How can an antibody grip a surface where greasy side chains lie among charged ones? This site on a VapC family toxin, from a type II toxin-antitoxin system of Haliscomenobacter sp., mixes leucine, isoleucine and valine with acidic residues. A binder must cover the nonpolar parts without leaving polar groups buried and unpaired.

Target sequence: MSGRRLLLDSNIIIYVAKKQLDPGGFIQPEDELFISDISYMETLGYPFSDENEKRETTAILDVLFRFSIEESIVQKVVEIKQQRRIKLPDAIIAATAIVRNCAIVTRNVSDFQNFAGLVVINPM

Starting antibody Fv: VH: QVQLVQSGAEMKKPGASVKVSCKASGYIFLLYDIHWVRQAPGQGLEWMGWIFWPNGKTNYAQKFQDWVTMTRDTSINTAYMELRLRSDDTAVYYCARSPLTRRQRKFQDWGQGTLVTVSS VL: DIQMTQSPSFLSASVGDRVTITCRASQGISNFLAWYQQKPGKAPKLLIYAASSLQRGVPSRFGGSGSGTEFTLTISSLQPEDFATYYCQQTYDYRFTFGPGTKVEIK

Predicted structure:
Amino acid sequence: MSGRRLLLDSNIIIYVAKKQLDPGGFIQPEDELFISDISYMETLGYPFSDENEKRETTAILDVLFRFSIEESIVQKVVEIKQQRRIKLPDAIIAATAIVRNCAIVTRNVSDFQNFAGLVVINPM
Amino acid sequence: QVQLVQSGAEMKKPGASVKVSCKASGYIFLLYDIHWVRQAPGQGLEWMGWIFWPNGKTNYAQKFQDWVTMTRDTSINTAYMELRLRSDDTAVYYCARSPLTRRQRKFQDWGQGTLVTVSS
Amino acid sequence: DIQMTQSPSFLSASVGDRVTITCRASQGISNFLAWYQQKPGKAPKLLIYAASSLQRGVPSRFGGSGSGTEFTLTISSLQPEDFATYYCQQTYDYRFTFGPGTKVEIK
């Protein structure tokens, strides 16, 4: 089974919920879908004013496997921040993707460039 | 609170086709597969295939590969299963919904079933 | 294809009995197994997913266990509404094979 392992950034989930991004355009049924703890918190904390968008967001999160920030990810974050000036949330996302062998799906490719072996996908 | 409502019973002859619909209410088809499962009288459950709601990609059981077509219409939240019928295809045909994620795949929502009777 | 078998095919039991149904896969499927209950004339109802996870709203007398190739469904104290046919289903690959079913009948 040759599906990809995709770590979704919070903005991607929000855009799908707002119908600003068609999930059929970048997700295949064989893909495994993940979210980091930090992106999960950012997504749930988003101030939706439309109850349908909030409901859709919850439904999306329910199908994602959530990665906890475990010790291996903590150590990777420390390593990344020693090598690069990067915001802590982005460092957590990059560390999670590296440790868990995922591609990052994000609109902000520049935030994750120059990481060896890290695949970054902009579906927009 | 998802309900899957299927079209009504059909009586057909061998060589005809049947198109069974499965309409979702109270929930948006997003990041889910719709599966079709049949059950001949007195027999067990037989998986036929699935359709990936977001882009319409399909995967059919090999037995049905040349006989079944699964489609969906996102504007009315409806999935379809069309089958070219043979005399041994009398069965109840169910649609079921499963989350995309492999670790939690489960057919948690089922339609009520559609009896298709094939008689010569 | 991954073949699924169940034993027993039929089981006669009394209210209050502990019931155990076994499901076997022809290859390792990790914990990717679901259990369903079906009553005559009704659609199947999900009981257990991921081998041991109880679906919301399912009574706690139902339990699942196993991994790899052998799995069990247990009903700790059989109730009148539990007389039904039970199916296992592998969810490991994209072909979702069902077991042949186990009918639980009143003694």

All structures and binding changes here are computed, and none is measured in the lab. H: and L: mark the binder's heavy and light chains, unprefixed residues belong to the target, and numbering runs sequentially along each chain. Each step mutates the parent, the best design so far.

## Step 1

H:Ile28, in CDR-H1, rests against Glu56. How would you characterise the impact of H:I28F on the bound state?

Prediction: The bound state is stabilised, and this variant becomes the parent. The ring only grazes Glu56, but H:Tyr27 gains a hydrogen bond there and reaches Arg55, while H:Phe29 meets Ala59. H:Leu30 leaves Val16 and Ile60. The benefit may come from the loop resettling along the target helix.

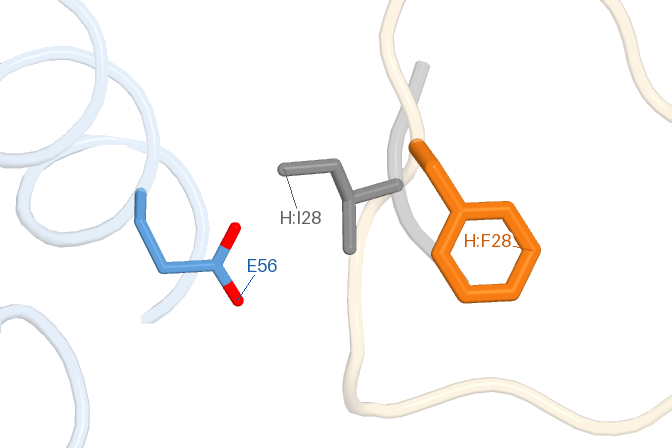
H:I28F beside Glu56, with the old side chain gray, the new one orange and target residues blue. Each close-up shows one of several predicted models, with close polar atoms joined by dashes; a bond that most other predictions lack is treated as absent in the text.

## Step 2

H:Thr101, in CDR-H3, just brushes Val63. Up, down or flat: how does H:T101N affect binding?

Prediction: Down, so the parent stays. Asparagine hydrogen-bonds to the backbone of Leu33 and Val63, but H:Asn55 loses its bonds to Ile27 and Gln28. The cost in one loop may outweigh the gain in another.

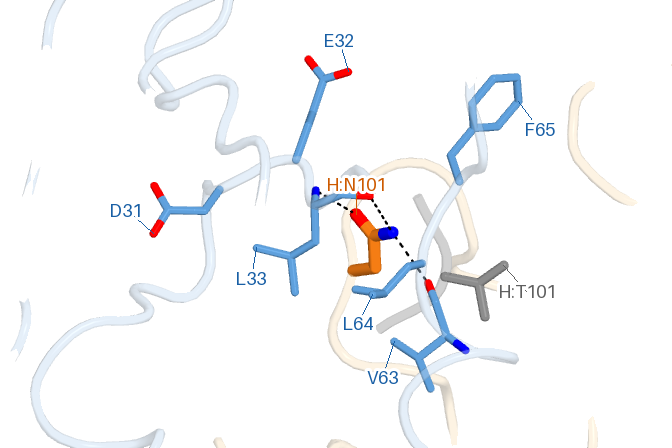
H:T101N near Leu33 and Val63, with the old binder laid onto the new pose.

## Step 3

H:Pro54, in CDR-H2, skims Asp22, Pro23 and Gly24. Is H:P54A good or bad for binding?

Prediction: Very bad. Alanine keeps those faint contacts, yet H:Asn55 again loses both hydrogen bonds. Proline restricts the backbone, so its value probably lies in shaping the loop.

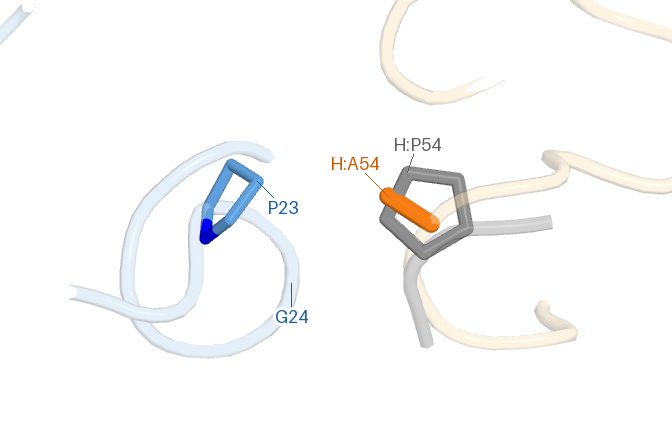
H:P54A beside Pro23 and Gly24.

## Step 4

H:Tyr27 hydrogen-bonds to Arg55 and Glu56, and H:Arg105 to the Pro29 backbone. H:Pro54 and L:Tyr94 touch the target only lightly. How do H:Y27F, H:P54M, H:R105H and L:Y94G together alter the interaction?

Prediction: It is greatly diminished. No reliable pose emerges, so contacts cannot explain why. Removing the H:Tyr27 hydroxyl, the proline or the arginine could each contribute.

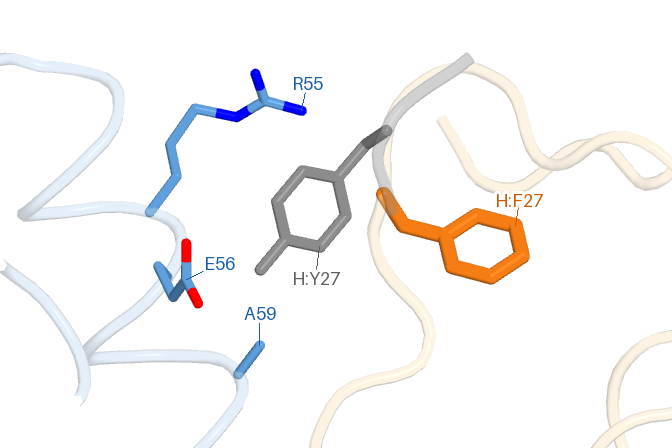
H:Y27F with Arg55, Glu56 and Ala59.

## Step 5

H:Phe52 covers Ile27, Gln28 and Pro29, and H:Leu100 meets Leu33. H:Pro54 is peripheral, and L:Phe32 has no steady contact. Do H:F52W, H:P54S, H:L100R and L:F32Y make a weaker or stronger partner?

Prediction: Much weaker, it appears. The pose is too uncertain to interpret. A charge beside nonpolar Leu33 and the loss of proline are plausible causes, though neither is isolated.

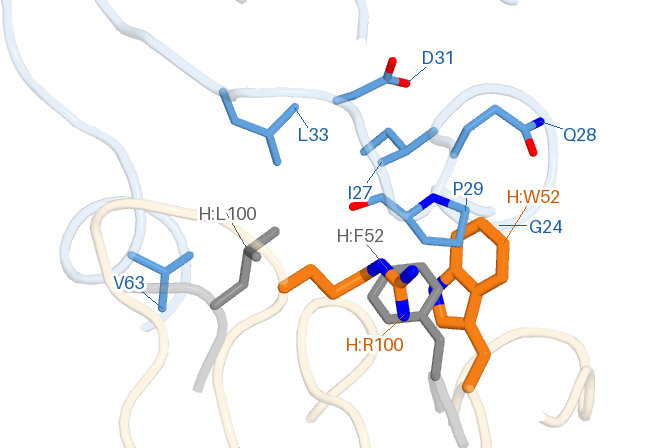
H:F52W and H:L100R near Ile27, Gln28, Pro29 and Leu33.

## Step 6

H:Leu100 meets Leu33, H:Thr101 brushes Val63, H:Gln104 has no lasting partner, and L:Tyr94 grazes Pro29 and Glu30. Does combining H:L100I, H:T101N, H:Q104L and L:Y94F damage binding?

Prediction: It doesn't; binding improves, and all four mutations pass to the new parent. H:Ile100 spans Ile27 and Leu33, while H:Asn101 bonds to the backbone of Leu33 and Val63. H:Leu104 covers Val63 and Leu64, and L:Phe94 lies against Met1, Pro29 and Glu30. The pose shifts, seating H:Phe28 on Glu56, Ala59 and Ile60 as H:Tyr27 gives up its step 1 gains.

Broader nonpolar burial probably helps, but no single mutation can take the credit. H:T101N was unfavorable alone, so its companions either accommodate it or outweigh it.

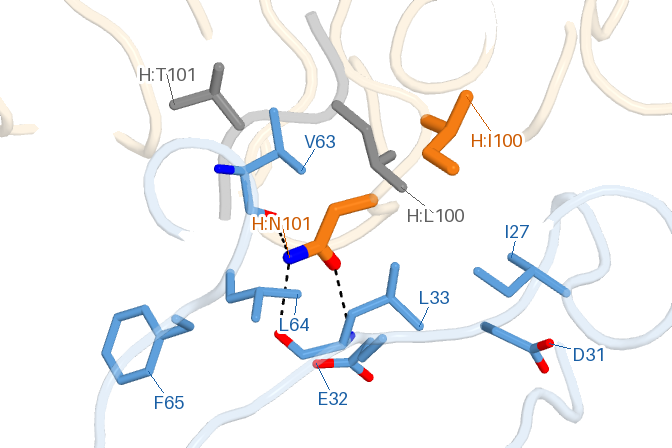
H:L100I and H:T101N near Ile27, Leu33 and Val63.

## Step 7

H:Arg105, in CDR-H3, hydrogen-bonds to the Pro29 backbone. What does H:R105Y do to the bound state?

Prediction: It is strongly destabilised. Tyrosine keeps the bond, but H:Arg102 loses Glu30, and both H:Phe28 and H:Leu31 lose Ala59. Arginine may offer something more, perhaps positive charge near acidic Glu30 and Asp31, or support for the loop.

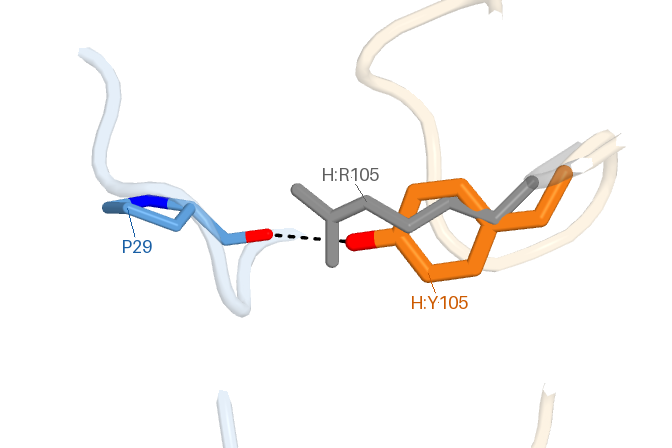
H:R105Y beside Pro29.

## Step 8

H:Phe52 covers Ile27 through Pro29, H:Ser98 has no steady contact, and H:Ile100 spans Ile27 and Leu33. H:Arg103 lies on Phe34 and Phe65 and forms a salt bridge with Glu32, despite nearby Arg5. Does binding go up, down or stay flat with H:F52W, H:S98A, H:I100R and H:R103S?

Prediction: Sharply down. H:Trp52 and H:Arg100 gain backbone hydrogen bonds, to Ile27 and Pro29 respectively. However, the arginine abandons isoleucine's nonpolar partners, and H:Ser103 retains only Phe65. The new bonds seem poor compensation for the lost packing and salt bridge.

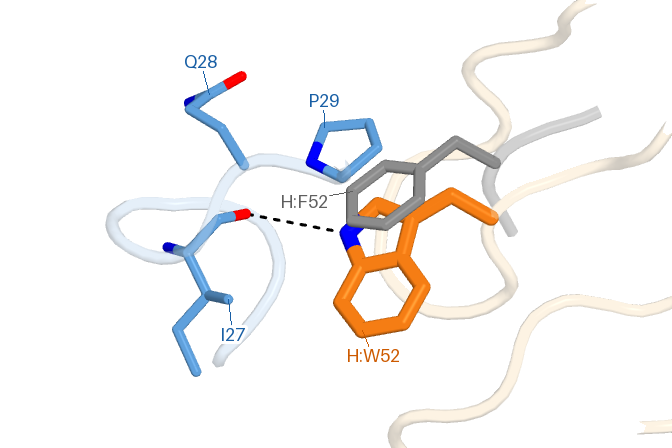
H:F52W with Ile27, Gln28 and Pro29.

## Step 9

H:Leu31 sits on Ala59, Ile60 and Val63, with H:Tyr32 also on Val63. H:Asn101 bonds to the target backbone, and L:Phe94 covers Met1, Pro29 and Glu30. Good or bad for binding: H:L31I, H:Y32W, H:N101V and L:F94R together?

Prediction: Very bad. H:Ile31 only skims Ile27 and Leu33, H:Trp32 disengages, and L:Arg94 hardly reaches Pro29. H:Val101 touches Val63, but its side chain cannot hydrogen-bond. The damage is probably shared.

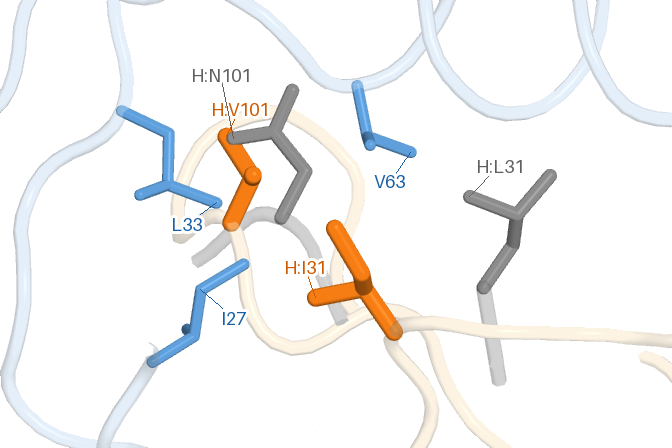
H:N101V and H:L31I near Ile27, Leu33 and Val63, with the old binder laid onto the new pose.

## Step 10

H:Tyr32 touches Val63, while H:Arg103 pairs with Glu32 and covers two phenylalanines. H:Pro54 brushes Pro23 and Gly24, and L:Tyr92 grazes Met1. How do H:Y32I, H:P54G, H:R103Y and L:Y92E alter the interaction?

Prediction: It is diminished. H:Tyr103 still covers Phe34 and Phe65, with a hydrogen bond to Glu32 replacing the salt bridge. H:Ile32 and L:Glu92 hold no contact. Lost charge pairing, reduced packing and glycine's flexibility may all count.

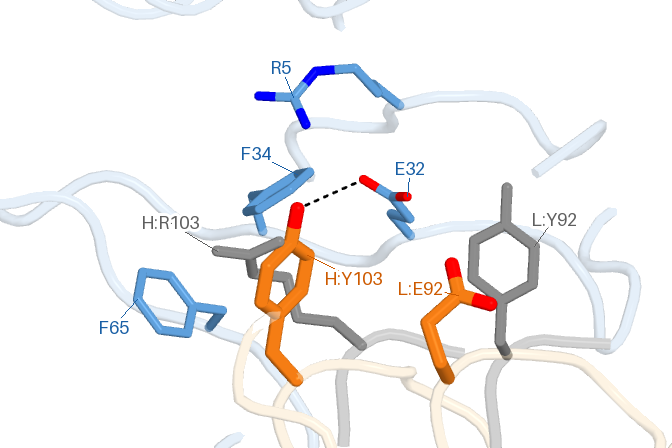
H:R103Y and L:Y92E, shown with Arg5, Glu32, Phe34 and Phe65.

## Step 11

L:Phe96, in CDR-L3, makes no sustained contact with the target. Is the L:F96Y variant a weaker or stronger partner?

Prediction: Apparently neither, and the parent is kept. The added hydroxyl finds no target partner, which probably explains the tolerance. H:Phe28 loses Ala59 without evident cost, so that loss alone is unlikely to explain other setbacks.

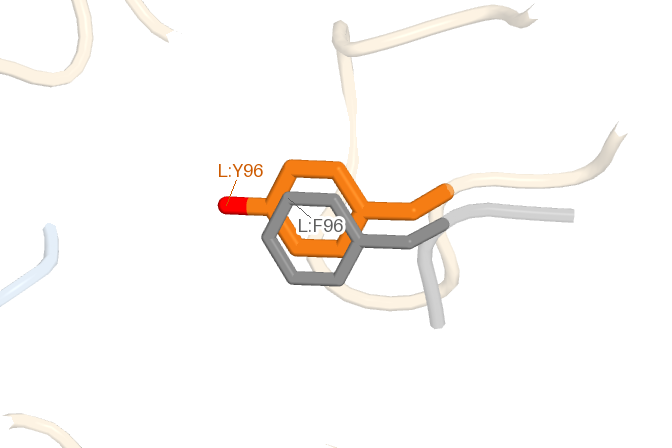
L:F96Y, with no target residue close enough to draw.

## Step 12

H:Leu31 covers Ala59, Ile60 and Val63, and H:Asn101 bridges Leu33 and Val63. H:Leu104 rests on Val63 and Leu64, while L:Tyr92 skims Met1. Do H:L31M, H:N101D, H:L104I and L:Y92K damage binding?

Prediction: They do; binding suffers badly. H:Met31 loses Ala59, H:Ile104 loses Leu64, and L:Lys92 finds no partner. H:Asp101 keeps only the bond to Leu33. Aspartate lacks asparagine's donor group and brings charge into a nonpolar patch, which may compound the poorer packing.

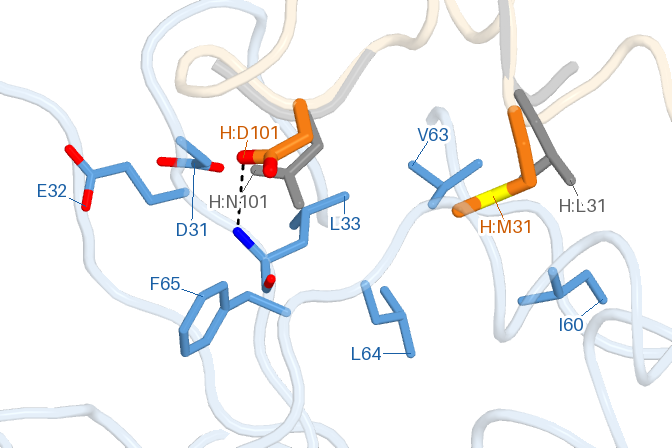
H:N101D and H:L31M near Leu33, Ile60 and Val63.

## Step 13

H:Leu31 and H:Pro99 both contact Val63, while H:Asn101 and H:Arg105 bond to the target backbone. How do H:L31S, H:P99F, H:N101Y and H:R105F affect the bound state?

Prediction: It is severely destabilised. In a shifted pose, H:Phe99 meets Val63 and H:Tyr101 covers Val63 and Leu64, but H:Ser31 makes only glancing contact and H:Phe105 disengages. Aromatic bulk apparently cannot replace the lost backbone bonds and leucine's fit.

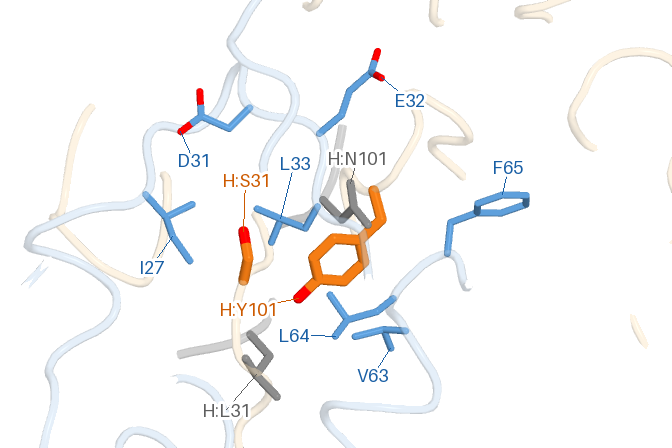
H:N101Y and H:L31S near Ile27, Leu33, Val63 and Leu64, with the old binder laid onto the new pose.

## Step 14

H:Leu30 touches Pro23. H:Arg102 lies on Met1 and Glu30 and pairs backbone to backbone with Asp31. H:Arg103 holds Glu32, and H:Leu104 covers Val63 and Leu64. Up, down or flat: where do H:L30V, H:R102S, H:R103K and H:L104Y send binding?

Prediction: Far down. H:Val30 and H:Ser102 keep only faint contacts, H:Tyr104 moves to Phe65, and H:Lys103 loses its hold despite remaining positive. Reach and shape seem to matter alongside charge.

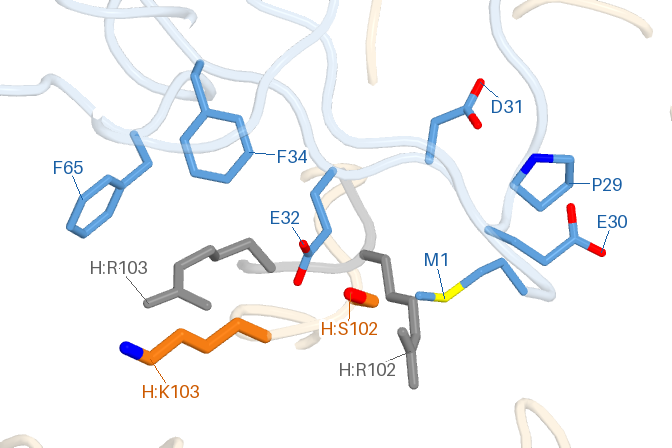
H:R102S and H:R103K near Met1, Glu30, Asp31, Glu32 and Phe65.

## What does this target want from a binder?

The best design comes from step 6 and carries H:I28F, H:L100I, H:T101N, H:Q104L and L:Y94F. It is predicted to bind far better than the start, with a confidently modelled interface.

Final sequence: VH: QVQLVQSGAEMKKPGASVKVSCKASGYFFLLYDIHWVRQAPGQGLEWMGWIFWPNGKTNYAQKFQDWVTMTRDTSINTAYMELRLRSDDTAVYYCARSPINRRLRKFQDWGQGTLVTVSS VL: DIQMTQSPSFLSASVGDRVTITCRASQGISNFLAWYQQKPGKAPKLLIYAASSLQRGVPSRFGGSGSGTEFTLTISSLQPEDFATYYCQQTYDFRFTFGPGTKVEIK

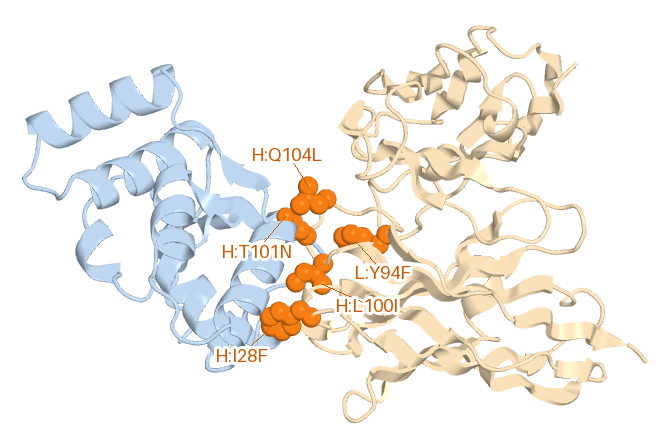
The final complex, with the target pale blue, the binder pale orange and side chains that differ from the start as orange spheres.

The predictions favor nonpolar cover for the helix from Ala59 to Val63, supplied by H:Phe28, H:Leu31, H:Tyr32 and H:Leu104, with H:Ile100 on neighboring Ile27 and Leu33. Around Pro29 they favor the aromatic rings of H:Trp50, H:Phe52 and L:Phe94.

The favored polar contacts come from CDR-H3: a neutral amide at H:101, alongside its step 6 companions, and arginines at H:102, H:103 and H:105 along the stretch from Pro29 to Glu32.

Single mutations argue against replacing H:Pro54 or H:Arg105, however modest their contacts look. Combined mutations suggest, less firmly, avoiding charge at H:100 and H:101, reshaping H:Leu31, or trading fitted packing for extra hydrogen bonds.